# Replacements in a nanobody against a Burkholderia gladioli polyketide synthase subunit

The starting design was a 125-residue nanobody (VHH) that had no reliably modelled position on its target, a polyketide synthase subunit from Burkholderia gladioli, possibly a single domain of it.

Target: MMQTTLAAVQPDTEKALEIQNWMIAYLVKQSGIDYAEINLDKEFIDYGFDSAAALRMVGDLEDYLERKLSPSLPYEYPTVAQLSRALAVGR

Starting nanobody: DVQLVESGGGLVNPGGSLRLSCAASGRTSITLTMGWFRQAPGKEREFVVAILGDVPLTDAVSLEGRFTISRDNAKNTVYLQINSLRPEDTAVYYCASVLNLVNGRRIDPSQVNYWGQGTLVTVSS

All structures and all effects on binding were computed, not measured. Residues are numbered sequentially along each chain, not by an antibody scheme. Each mutant was built on the running best, and its replacements were carried forward only if it took over that role.

## L57K

The L57K variant was predicted to bind less avidly than the starting design. Neither leucine nor lysine at this CDR2 position gave a dependable pose, so contacts could not explain the difference.

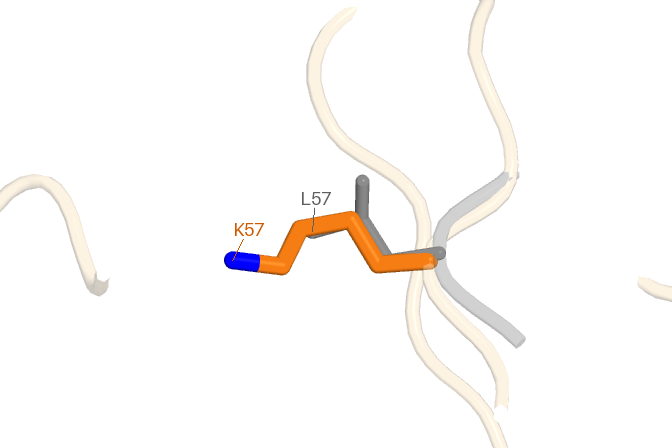
L57K, with the old binder laid onto the new pose and no target residue near enough to draw; close-ups show old side chains in gray, new ones in orange and target residues in blue. Each close-up shows one of several predicted models, with close polar atoms joined by dashes; the description keeps to bonds found in a majority of the models.

## T31I+T33S

T31I+T33S likely made the nanobody a tighter binder, and this mutant became the running best. The complex now had a defined pose, although neither CDR1 residue touched the target consistently. The pair may have acted through loop shape, but their contributions could not be separated.

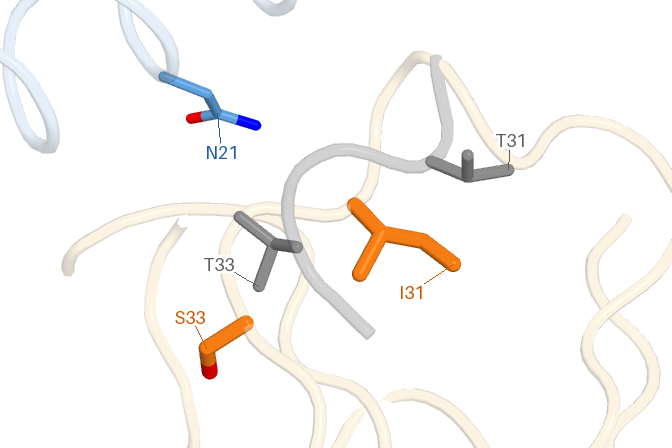
T31I+T33S, with target N21.

## L99Q

With L99Q, predicted affinity fell. In CDR3, L99 had hydrogen-bonded through its backbone to target N21, whereas the mutant had no trustworthy pose. Glutamine has the same backbone, so its polar side chain may have supported the loop less well.

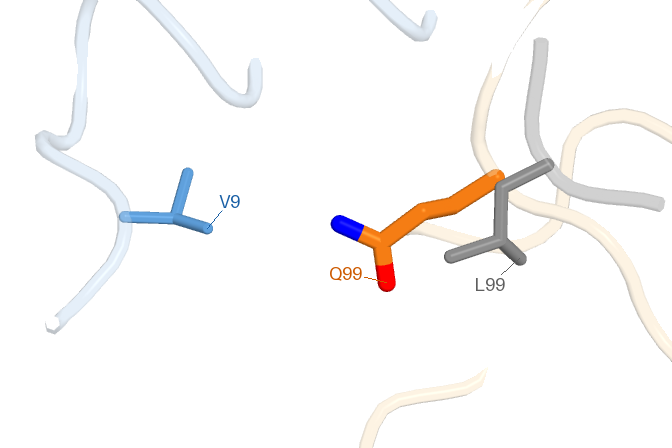
L99Q, with target V9.

## L52M

The L52M variant was expected to bind less avidly than the running best. L52 in CDR2 had rested against target I24 and A25, on a helix, and with methionine the pose became uncertain. Methionine is also hydrophobic, which suggested that leucine's branched shape mattered.

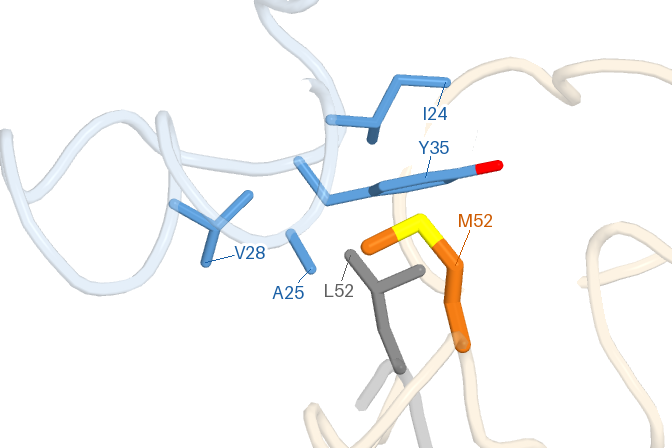
L52M, with target I24, A25, V28 and Y35.

## L52A

L52A likely made the nanobody a looser binder, and it left the docking unresolved. Alanine's methyl group was probably too short to replace leucine's contact with target I24 and A25.

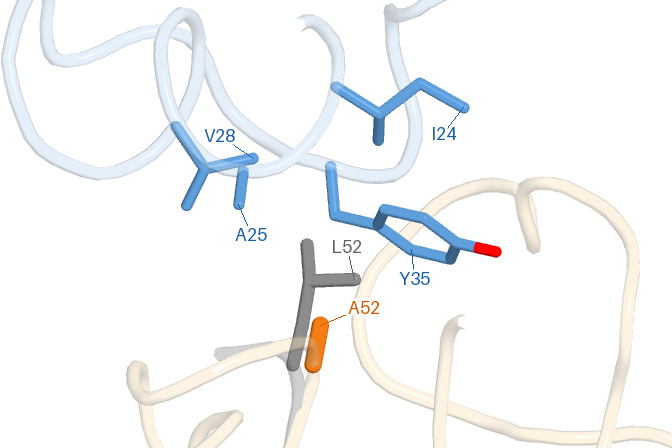
L52A laid onto the earlier design's pose, with target I24, A25, V28 and Y35.

## L99Y

With L99Y, computed affinity dropped. The pose that had held the backbone hydrogen bond to target N21 was no longer dependable. A bulky aromatic ring seemed to suit this position no better than glutamine's amide had.

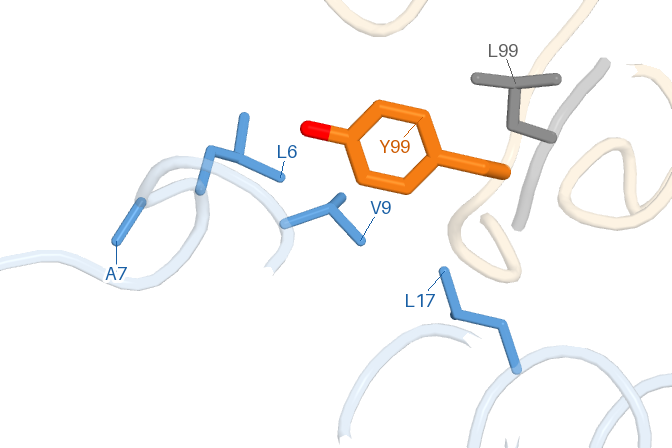
L99Y, with target L6, A7, V9 and L17.

## D54K

The D54K variant was predicted to bind less avidly than the running best. D54 in CDR2 had formed a salt bridge with target K29, and the mutant could not be placed with confidence. Reversing the charge presumably turned attraction into repulsion.

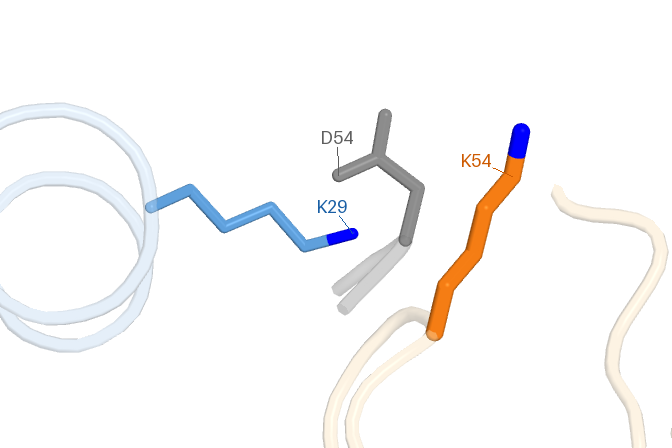
D54K, with target K29.

## D54N

D54N likely loosened binding, and the pose was again uncertain. Asparagine keeps aspartate's size but is neutral and cannot form the salt bridge to target K29, which pointed to the charge itself as important.

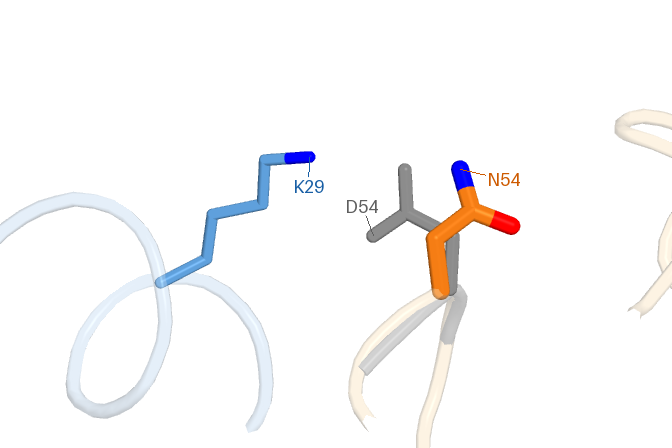
D54N, with target K29.

## L52G+L57M

With L52G+L57M, predicted affinity fell sharply. Binder L52 had contacted target I24 and A25, and binder L57 had lain against target Y35. The mutant had no settled pose. Removing the side chain at 52 was a plausible cause, given L52A, but methionine's share was unknown.

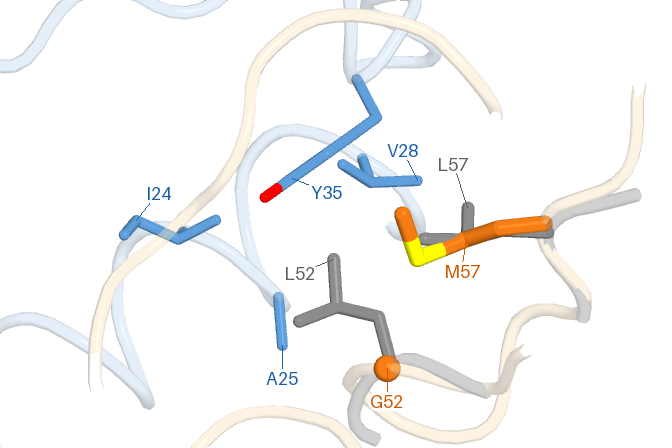
L52G+L57M laid onto the earlier design's pose, with target I24, A25, V28 and Y35.

## D54Q

The D54Q variant was expected to bind less avidly than the running best, and it lacked a reliable pose. A longer neutral amide apparently could not substitute for the salt bridge to target K29 either.

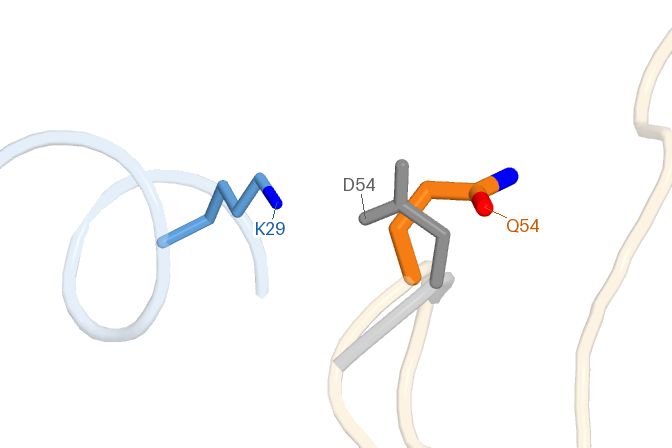
D54Q, with target K29.

## L101G

L101G likely made the nanobody a much looser binder. L101 in CDR3 had only grazed target Q20, I24, Y35 and L40, yet without it the docking became uncertain. Such light contacts hardly explained the loss. Glycine may have both vacated a hydrophobic space and made the loop too flexible.

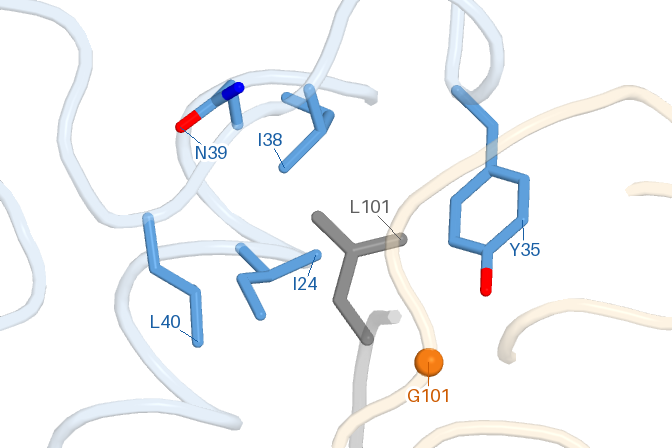
L101G, with target I24, Y35, I38, N39 and L40.

## N100R

With N100R, predicted affinity rose greatly, and this mutant became the running best. N100 in CDR3 had only brushed target L17 and Q20, whereas arginine lay against L17, probably using the long nonpolar part of its side chain. Elsewhere, binder R105 gained a salt bridge with target D34, and binder L52 lost contact with target I24.

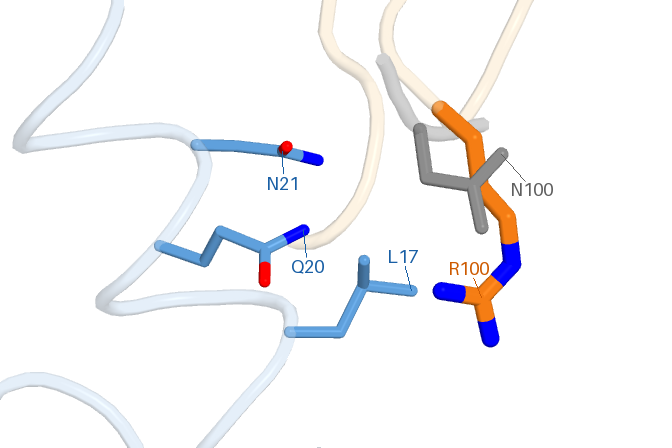
N100R, with target L17, Q20 and N21.

## I31F+R100N

The I31F+R100N variant was predicted to bind far less avidly than the running best. Binder I31 had skimmed target N21, while F31 made no consistent contact. Asparagine at 100 still reached target L17, but the pose shifted. Binder I30 lost its backbone hydrogen bond to target N21, and binder L32 left target I24. Binder L52 traded target Y35 for N21 and I24. Undoing N100R probably contributed, though phenylalanine's effect was not isolated.

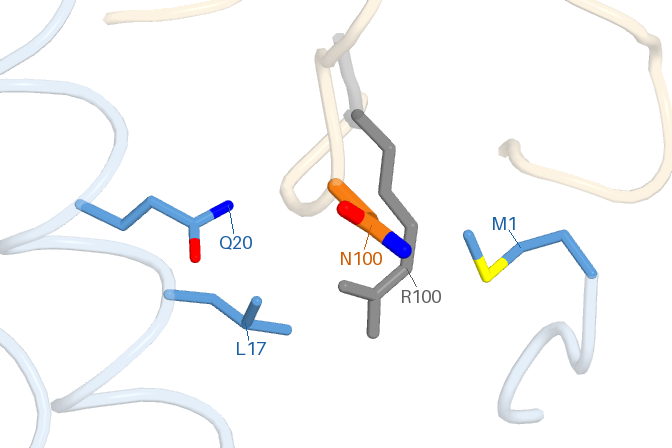
The R100N replacement, with target M1, L17 and Q20.

## L52E+G104R

L52E+G104R likely made the nanobody a far looser binder, with no dependable pose. Binder L52 had covered target A25, V28 and Y35, and G104 in CDR3 had lightly touched that tyrosine. A charge on this nonpolar patch or added bulk at 104 could each have been responsible.

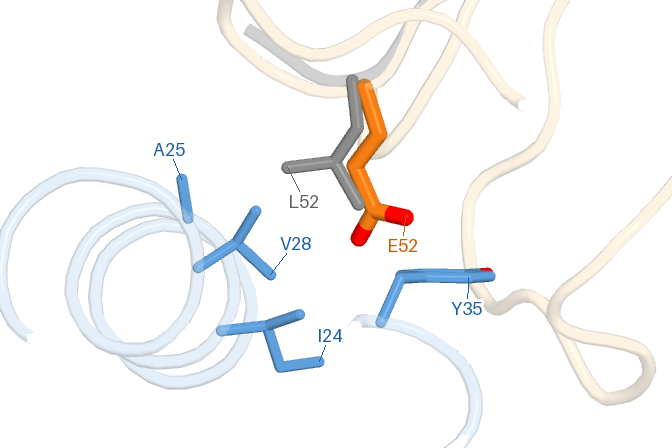
L52E laid onto the earlier design's pose, with target I24, A25, V28 and Y35.

## S29T+D54V

With S29T+D54V, computed affinity fell steeply, and the pose became uncertain. S29 in CDR1 had sat against target E18, while binder D54 had both lain along target K29 and paired with its charge. Valine's lack of charge fitted the earlier losses at 54, but threonine may also have played a part.

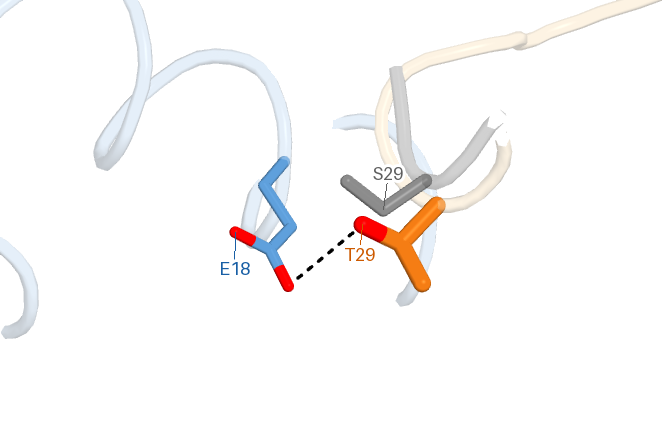
S29T, with target E18.

## L99I

The L99I variant was predicted to bind far more avidly than the running best, and it took over that role. Isoleucine kept the backbone hydrogen bond to target N21 and added contact with target L17. Binder L32 gained contact with target Y35, and binder N103 now touched and hydrogen-bonded to target N39. Binder V102 lost its backbone hydrogen bond to target Y35, and binder R105 its salt bridge to target D34. Unlike glutamine or tyrosine, isoleucine is aliphatic, and its branch near the backbone may have reseated CDR3.

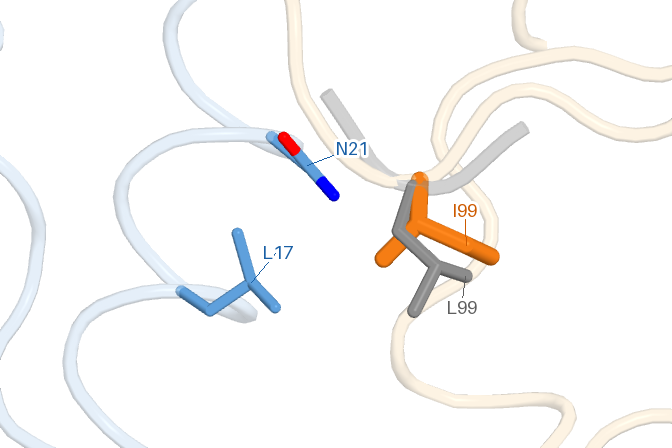
L99I, with target L17 and N21.

## L52K

L52K likely made the nanobody a much looser binder, and its placement became unreliable. Leucine had spanned target I24, A25, V28 and Y35. Lysine's charged tip was probably costly to bury on that nonpolar surface.

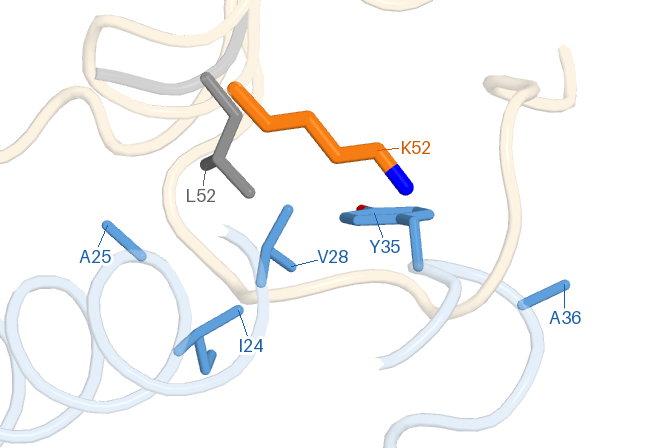
L52K laid onto the earlier design's pose, with target I24, A25, V28, Y35 and A36.

## R100N+N103G

With R100N+N103G, predicted affinity dropped sharply. Binder R100 had contacted target L17, and N103 in CDR3 had hydrogen-bonded to target N39 and the backbone of target L40. Neither new residue held a lasting contact. The pose shifted, separating binder L32, D54 and V55 from their packing partners, target Y35, K29 and V28 respectively, although binder R105 regained its salt bridge to target D34. Either replacement could have driven the loss.

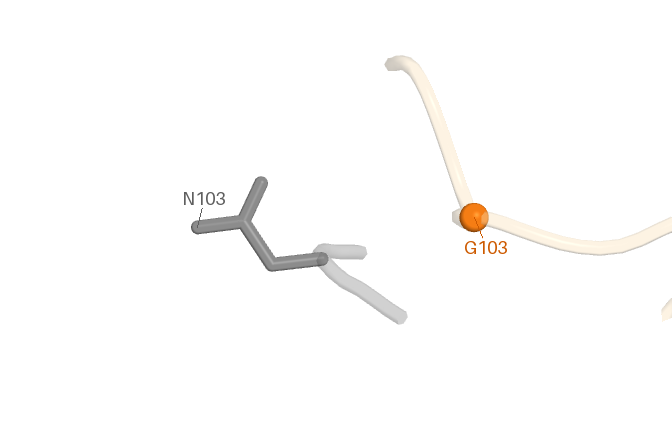
N103G, with the old binder laid onto the new pose and no target residue near enough to draw.

## G104Y

The G104Y variant was expected to bind far less avidly than the running best. Glycine had formed a backbone-to-backbone hydrogen bond with target I38, whereas tyrosine only grazed target Y35 and A36. The pose moved, binder L32 left target Y35, and binder D54 and V55 stopped packing against target K29. The close backbone approach probably left no room for a ring.

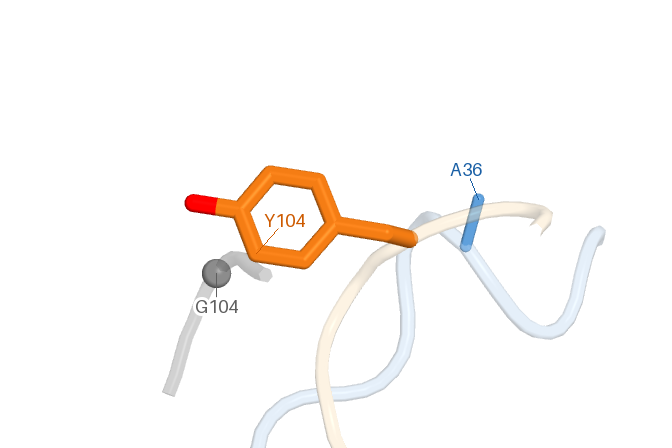
G104Y, with the old binder laid onto the new pose and target A36 drawn.

## The final design

The best design overall carried T31I+T33S+L99I+N100R. It had a confidently modelled interface and was predicted to bind far better than the start.

Final nanobody: DVQLVESGGGLVNPGGSLRLSCAASGRTSIILSMGWFRQAPGKEREFVVAILGDVPLTDAVSLEGRFTISRDNAKNTVYLQINSLRPEDTAVYYCASVIRLVNGRRIDPSQVNYWGQGTLVTVSS

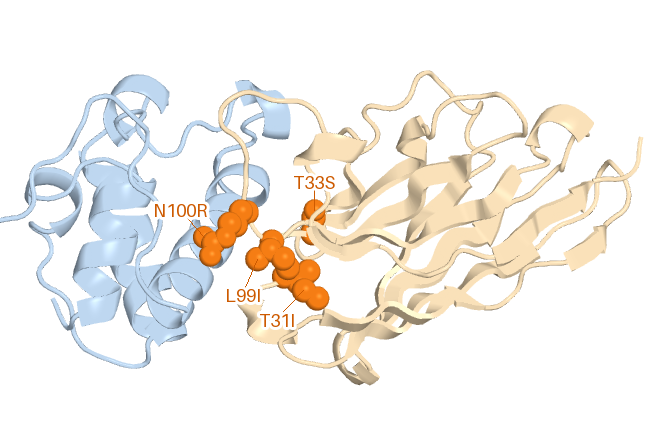
The whole final complex, with the target in pale blue, the binder in pale orange and the side chains that differ from the start as orange spheres.

## What this target wants from a binder

The predictions favored hydrophobic cover for target I24, A25, V28, Y35, I38 and L40. Leucines at binder positions 52 and 101 mattered here, joined by binder L32, V55, L57 and I107. Around target L17, the preferred binder residues were isoleucine at 99 and arginine at 100, alongside I30. The backbones of binder I30 and I99 hydrogen-bonded to target N21.

Polar contacts framed this core. Target K29 favored a negative charge at binder 54, while the target's I38–L40 loop was met by asparagine at binder 103 and glycine at 104. Binder R27 paired with target E14, and binder S29 hydrogen-bonded to target E18, though neither was varied alone. Binder I31 and S33 helped as a pair, apparently indirectly.

The predictions argued against small, charged or unbranched side chains at binder 52, neutral or positive ones at 54, polar or aromatic ones at 99, glycine at 101 and bulk at 104.